The target is a DUF3572 domain-containing protein from Alphaproteobacteria.

Target sequence: MTPHSAEIFALEALAWMAQDEDVLSLFLNASGSSVADLKAQAQSSEFLLAVLDFILLEDQWVLDCAEACHCDPNMIGLARQALPGGAIVHWT

Starting minibinder sequence: SRLERARRFFRNAKEALIAAIVDVVDSPVRPENYSEEEARRLKAILDDALSQFRLATRVLRRAEQ

Folding the sequences together gives this model.
Amino acid sequence: MTPHSAEIFALEALAWMAQDEDVLSLFLNASGSSVADLKAQAQSSEFLLAVLDFILLEDQWVLDCAEACHCDPNMIGLARQALPGGAIVHWT
Amino acid sequence: SRLERARRFFRNAKEALIAAIVDVVDSPVRPENYSEEEARRLKAILDDALSQFRLATRVLRRAEQ
Repeated sequence: MTPHSAEIFALEALAWMAQDEDVLSLFLNASGSSVADLKAQAQSSEFLLAVLDFILLEDQWVLDCAEACHCDPNMIGLARQALPGGAIVHWT
Repeated sequence: SRLERARRFFRNAKEALIAAIVDVVDSPVRPENYSEEEARRLKAILDDALSQFRLATRVLRRAEQ
């Protein structure tokens, strides 16, 4: 997955989160983000990484997001790794 | 050019998607005119913006080939 494709997917995941008021409210509280921060930063890789990391905290959110995006649940983790600054160094 | 039009369409669709997301998130903080009808309308606009963003993505990928 390319960084550009990961950005596209992360924006779709954010759109899903915005349609689910419970998840969105929890995200804003946990990240300390405001609506103004969302408007200013929605295109930044750091913000999009935070979105994906938050979804990854709960298996049910991963499944619900993947269902809404019509994708394999593994896509969320793959996109997180592909975003700038998201890569995990593999030691195997 | 086809590529320039595809890039413009993608940029505009991305900006519209972000704006629609912001409007949904901002709606609970607008006490004077909040209603279930407005919430449904904002979510419908978000759904449309998401559909357009997906279309713009496909158009851009095609133009880049």

All structures and binding effects described here are computed predictions, not experimental measurements.

Step 1. Tell me if changing Glu32 to Gly, in the binder's loop, compromises binding.

Prediction: No, binding is expected to stay about the same. Neither residue keeps a lasting contact with the target, so the acidic side chain appears to contribute little here. The starting design remains the running best.

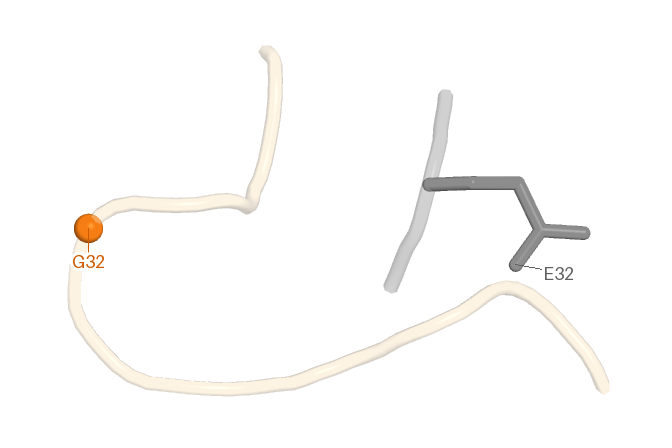
Glu32 to Gly, with the old binder laid onto the new pose, the old side chain gray and the new one orange; target residues, blue in close-ups, are too distant to be drawn. Dashes in these pictures mark polar contacts in a single prediction; the text counts only contacts that most of the models share.

Step 2. Does changing Lys14 to Arg and Ile18 to Leu in the binder's first helix, together with Leu46 to Phe in its second, weaken binding?

Prediction: Yes, modelled binding weakens. Arg14 keeps the salt bridge to target Glu7, but positions 14 and 18 both lose target Gln43. Phe46 trades target Ala18 for Ala15. Nearby, binder Leu50 loses target Glu12 and Ala15, and binder Lys43 loses its salt bridge to target Glu21. The bulky ring may displace its neighbours, though no single replacement can be blamed. None is kept.

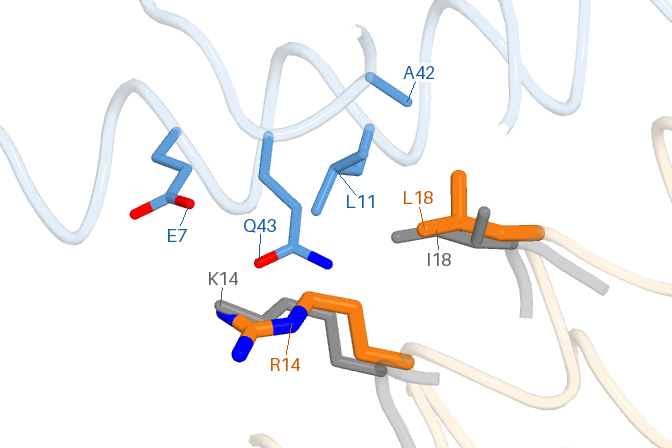
Lys14 to Arg and Ile18 to Leu, with target Glu7, Leu11, Ala42 and Gln43.

Step 3. Classify the effect of Leu60 to Gly, late in the binder's second helix, on binding as increased, decreased or unchanged.

Prediction: Decreased, in the model. Leu60 only grazes target His4, and glycine makes no stable contact. So little interface is lost that the cost may lie in the helix itself, which glycine's flexible backbone tends to destabilize. Leucine stays.

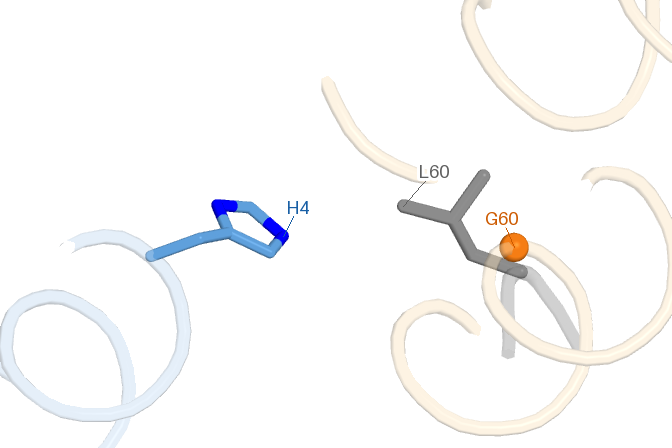
Leu60 to Gly, beside target His4.

Step 4. Tell me if Ile18 to Asn, in the binder's first helix, compromises binding.

Prediction: Yes, predicted binding is compromised. Isoleucine rests against target Ala42 and Gln43, whereas asparagine retains only Gln43. Binder Lys14 also loses its salt bridge to target Glu7, and binder Val22 parts from target Leu38. A polar amide seems a poor substitute in this nonpolar stripe, with effects reaching a helical turn to either side. Isoleucine stays.

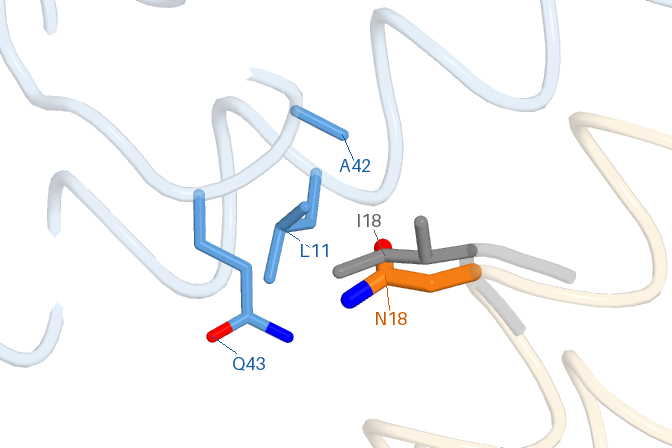
Ile18 to Asn, with target Leu11, Ala42 and Gln43.

Step 5. Does Ile21 to Tyr, in the binder's first helix, weaken binding?

Prediction: No, it strengthens predicted binding. Isoleucine lies against target Leu14, Ala15 and Ala18. Tyrosine keeps Leu14 and reaches target Ala42 and Phe47 instead of those alanines, suggesting that its ring fills hydrophobic space beyond isoleucine's reach. Binder Leu17 and Ile18 now meet target Leu11, and binder Pro31 meets target Glu21, although some packing against target Leu24, Leu38 and Gln43 disappears. This design becomes the running best.

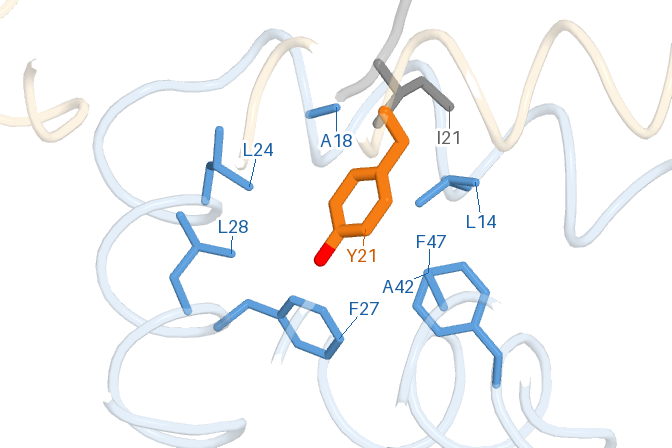
Ile21 to Tyr, among target residues including Leu14, Ala18, Ala42 and Phe47.

Step 6. Classify binding after Lys14 to Ala, in the binder's first helix, as increased, decreased or unchanged.

Prediction: Greatly decreased, by computation. Lysine forms a salt bridge with target Glu7 and lays its chain against target Leu11. Alanine has neither the charge nor the length for this. That loss is a plausible cause, but the variant cannot be placed reliably on the target, so its contacts are unknown. Lysine stays.

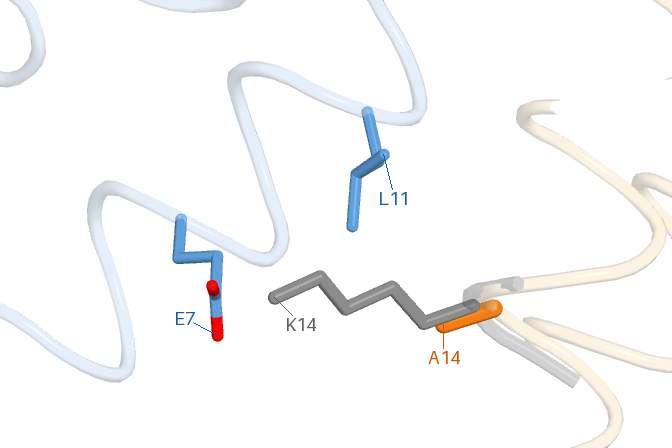
Lys14 to Ala, with the variant laid onto the earlier design's pose beside target Glu7 and Leu11.

Step 7. Tell me if Val24 to Ile, in the binder's first helix, compromises binding.

Prediction: Yes, modelled binding suffers. Both side chains merely brush target Ala18 and Leu24, so the extra carbon adds no real packing there. Binder Leu46 even gains contact with target Ala15, and the contacts do not explain the decline. Valine stays.

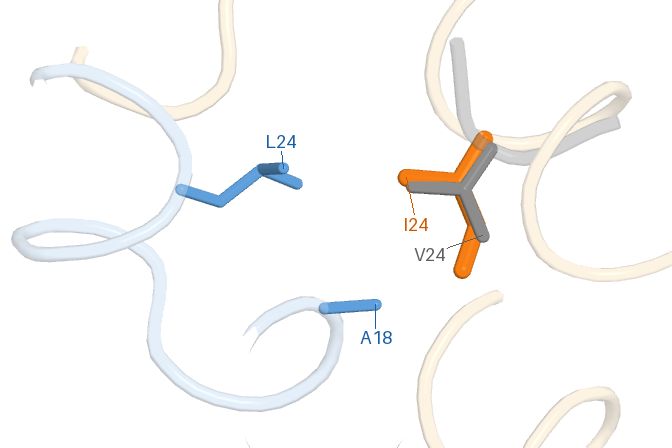
Val24 to Ile, near target Ala18 and Leu24.

Step 8. Does Lys14 to Arg, made alone in the binder's first helix, weaken binding?

Prediction: Yes, predicted binding falls sharply, and no trustworthy bound arrangement emerges. Arginine preserves the charge, but its broad, flat tip may fit less well than lysine beside target Glu7 and Leu11. It did form the salt bridge in step 2, in a different and also weakened design, so its fit probably depends on the surrounding residues. The running best is unchanged.

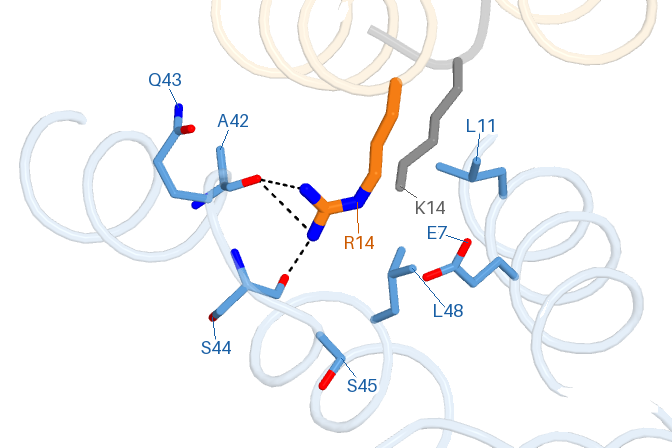
Lys14 to Arg, with target residues including Glu7, Leu11, Ala42 and Gln43.

Step 9. Classify the effect of Leu50 to Ile, in the binder's second helix, on binding as increased, decreased or unchanged.

Prediction: Decreased, with a large computed loss. Leucine sits against target Glu12 and Ala15, while the variant's position is too uncertain to assign contacts. Isoleucine is the same size but branches next to the backbone, which may prevent a close fit over the small alanine. Leucine stays.

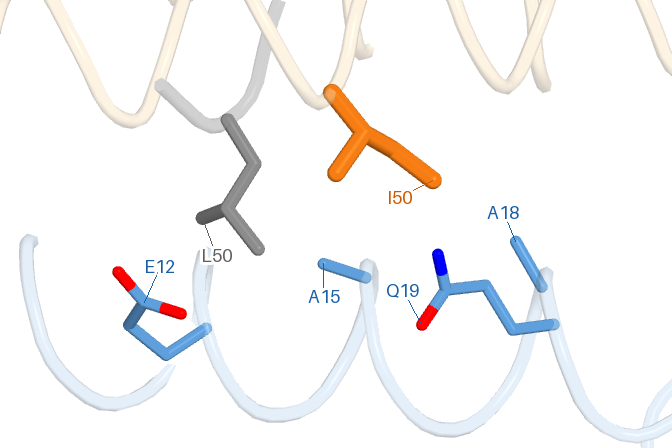
Leu50 to Ile, with target Glu12, Ala15, Ala18 and Gln19.

Step 10. Tell me if Phe53 to Tyr, in the binder's second helix, compromises binding.

Prediction: Yes, binding is expected to be severely compromised. The phenylalanine ring covers target Ile8 and Leu11, both hydrophobic. Tyrosine adds a hydroxyl that may lack room or a hydrogen-bond partner there, although the variant yields no dependable complex in which to check this. Phenylalanine stays.

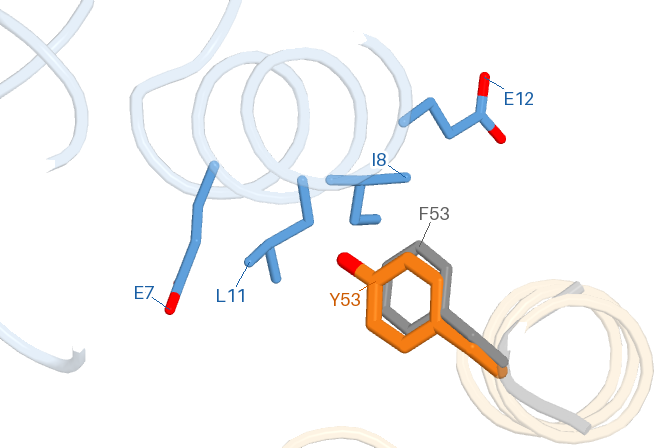
Phe53 to Tyr, with target Glu7, Ile8, Leu11 and Glu12.

Step 11. Does Asp47 to Leu, in the binder's second helix, weaken binding?

Prediction: Yes, modelled binding is much weaker, and the binder's placement becomes unreliable. Aspartate forms a hydrogen bond with target Gln19, which leucine's side chain cannot do. This spot seems to favor a polar partner, though the starting design docks without that bond, so its loss may be only part of the reason. Aspartate stays.

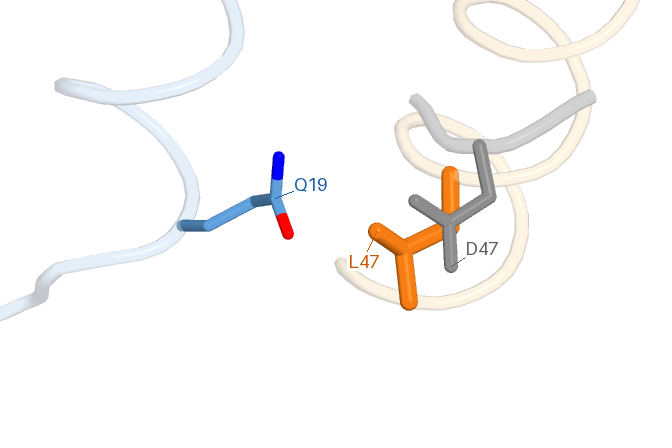
Asp47 to Leu, beside target Gln19.

Step 12. Classify binding after Phe53 to Gln, in the binder's second helix, as increased, decreased or unchanged.

Prediction: Steeply decreased in the model, with no convincing docked structure. A flexible polar amide replaces the ring that covered target Ile8 and Leu11. Taken with the tyrosine result, this suggests that the patch prefers a wholly nonpolar partner. The replacement is dropped.

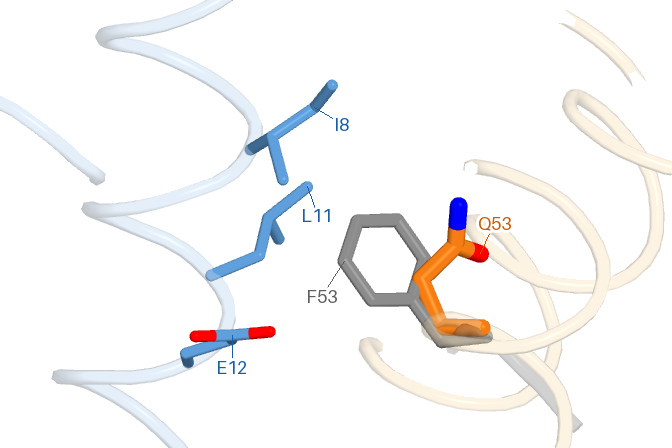
Phe53 to Gln, with the variant laid onto the earlier design's pose beside target Ile8, Leu11 and Glu12.

Step 13. Tell me if combining Tyr21 to Ile in the binder's first helix, Pro31 to Ala in its loop and Leu46 to Phe in its second helix compromises binding.

Prediction: Yes, computed binding declines, and the binder shifts on the target. Pro31 lay against target Glu21, Leu24, Ser25 and Leu28, but alanine holds none of them, and binder Glu32 loses a hydrogen bond to target Ser25. Ile21 exchanges target Ala42 and Phe47 for Ala15, Ala18 and Leu38, while Phe46 again trades target Ala18 for Ala15. Releasing the loop may matter, but the effects cannot be separated. The running best stands.

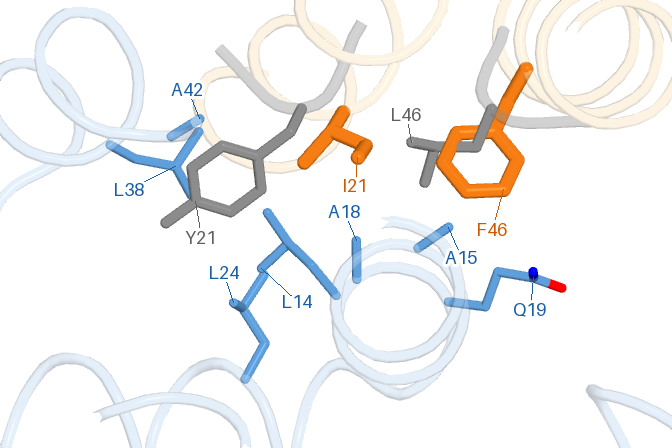
Tyr21 to Ile and Leu46 to Phe, with target residues including Leu14, Ala15, Ala18, Gln19 and Leu38.

Step 14. Does Pro28 to Ser, near the end of the binder's first helix, weaken binding?

Prediction: No, it is expected to strengthen it. Proline makes no persistent contact, and serine only skims target Leu24 and Leu28. The larger changes occur elsewhere: binder Ile18, Tyr21 and Val22 gain target Gln43, Ala18 and Leu38, respectively, while binder Pro31 leaves target Glu21, Leu24 and Ser25. Proline cannot donate a backbone hydrogen bond, so removing it may let the helix settle more closely against the target. This design becomes the running best.

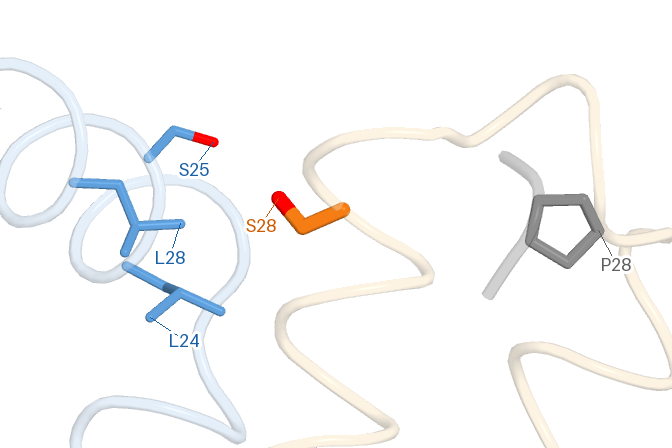
Pro28 to Ser, with the old binder laid onto the new pose near target Leu24, Ser25 and Leu28.

Step 15. Classify the effect of Glu36 to Arg, early in the binder's second helix, on binding as increased, decreased or unchanged.

Prediction: Essentially unchanged, as modelled. Neither side chain consistently engages the target, which probably explains why even a charge reversal matters so little. The running best keeps glutamate.

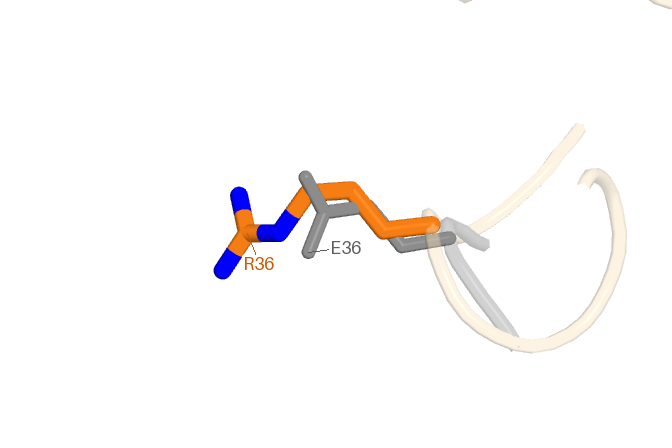
Glu36 to Arg, with no target residue near enough to be drawn.

Step 16. Tell me if Leu46 to Gln, in the binder's second helix, compromises binding.

Prediction: Yes, predicted binding is heavily compromised. Leucine nestles against target Ala18 and Gln19. Glutamine meets target Ala15 and Gln19, and both it and binder Asp47 gain hydrogen bonds to the latter. The contacts alone do not explain so large a drop, but the new bonds may fail to repay the cost of stripping water from an amide and giving up hydrophobic packing. Leucine stays.

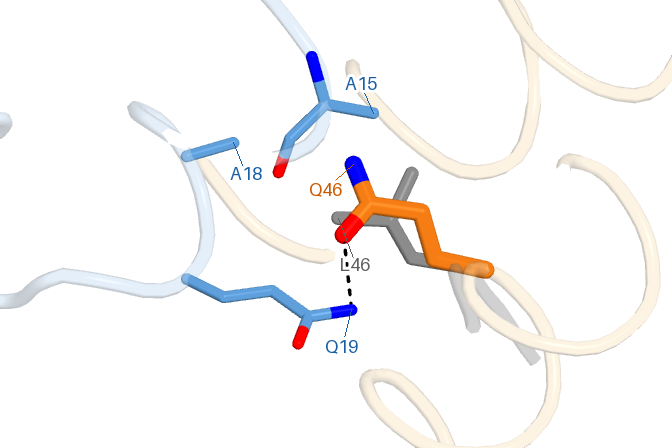
Leu46 to Gln, with target Ala15, Ala18 and Gln19.

Step 17. Does Tyr21 to Ile in the binder's first helix, together with Ser51 to Ala and Thr57 to Val in its second, weaken binding?

Prediction: No, the combination strengthens modelled binding. Ile21 keeps target Leu14 and adds Ala15, giving up Ala18, Ala42 and Phe47. Position 51 still has no regular target contact, and Val57 lies against target Ile8 as threonine did. Binder Lys14 and Arg61 gain hydrogen bonds to target Gln43 and Ser5, respectively. Binder Val25 trades target Leu28 for Ala18, while binder Leu17 loses target Leu11 and binder Leu46 loses target Ala18.

Alanine may stabilize the helix, and valine, with a methyl in place of threonine's hydroxyl, may suit target Ile8 better. No replacement can be credited alone, and step 5 favored tyrosine when only position 21 changed. All three are carried forward.

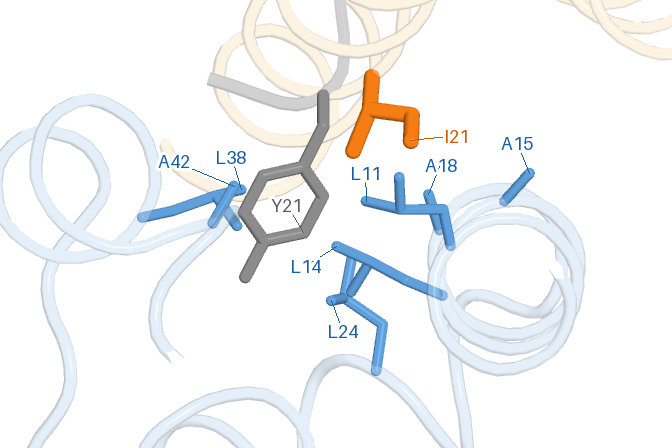
Tyr21 to Ile, with target residues including Leu14, Ala15, Ala18 and Ala42.

The design from step 17 is the overall best and is predicted to bind far better than the start. Its net replacements are Pro28 to Ser, Ser51 to Ala and Thr57 to Val.

Final minibinder sequence: SRLERARRFFRNAKEALIAAIVDVVDSSVRPENYSEEEARRLKAILDDALAQFRLAVRVLRRAEQ

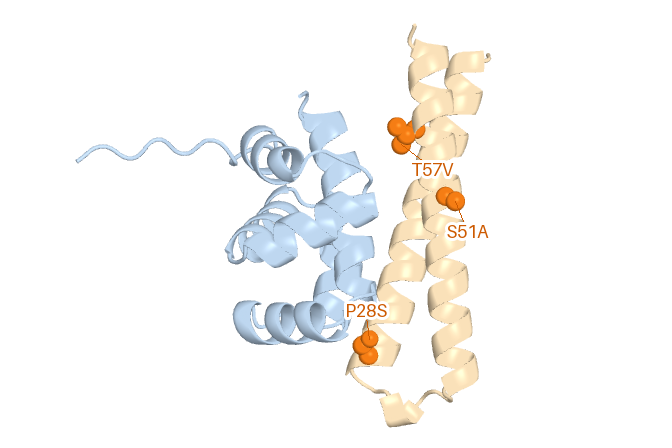
The whole final complex, with the target pale blue, the binder pale orange and the side chains that differ from the start as orange spheres.

The predictions favor a binder whose two helices present a closely fitted hydrophobic face. On the first helix, Phe10 covers target His4 and Ile8, Ile18 meets target Leu11, Ala42 and Gln43, and Val22 and Val25 share target Leu38. Binder position 21 accommodates isoleucine or tyrosine against target Leu14. On the second helix, the favored residues are Leu46 beside target Gln19, Leu50 over target Ala15 and Phe53 across target Ile8 and Leu11.

Around this face, the predictions favor matched polar partners, especially binder Lys14 for target Glu7 and binder Asp47 for target Gln19. Binder Lys43, Arg54 and Arg61 pair with target Glu21, Glu12 and Ser5, respectively, though these positions were never varied. Serine is favored over proline at binder position 28, while Ala51 and Val57 are supported only as part of a combination.

The predictions argue against adding polarity at binder positions 18, 46 and 53, putting leucine at 47 or glycine at 60, and shortening Lys14. Even the conservative binder replacements Lys14 to Arg, Val24 to Ile and Leu50 to Ile lower computed binding, so this target appears to select for side-chain shape as well as charge and hydrophobicity.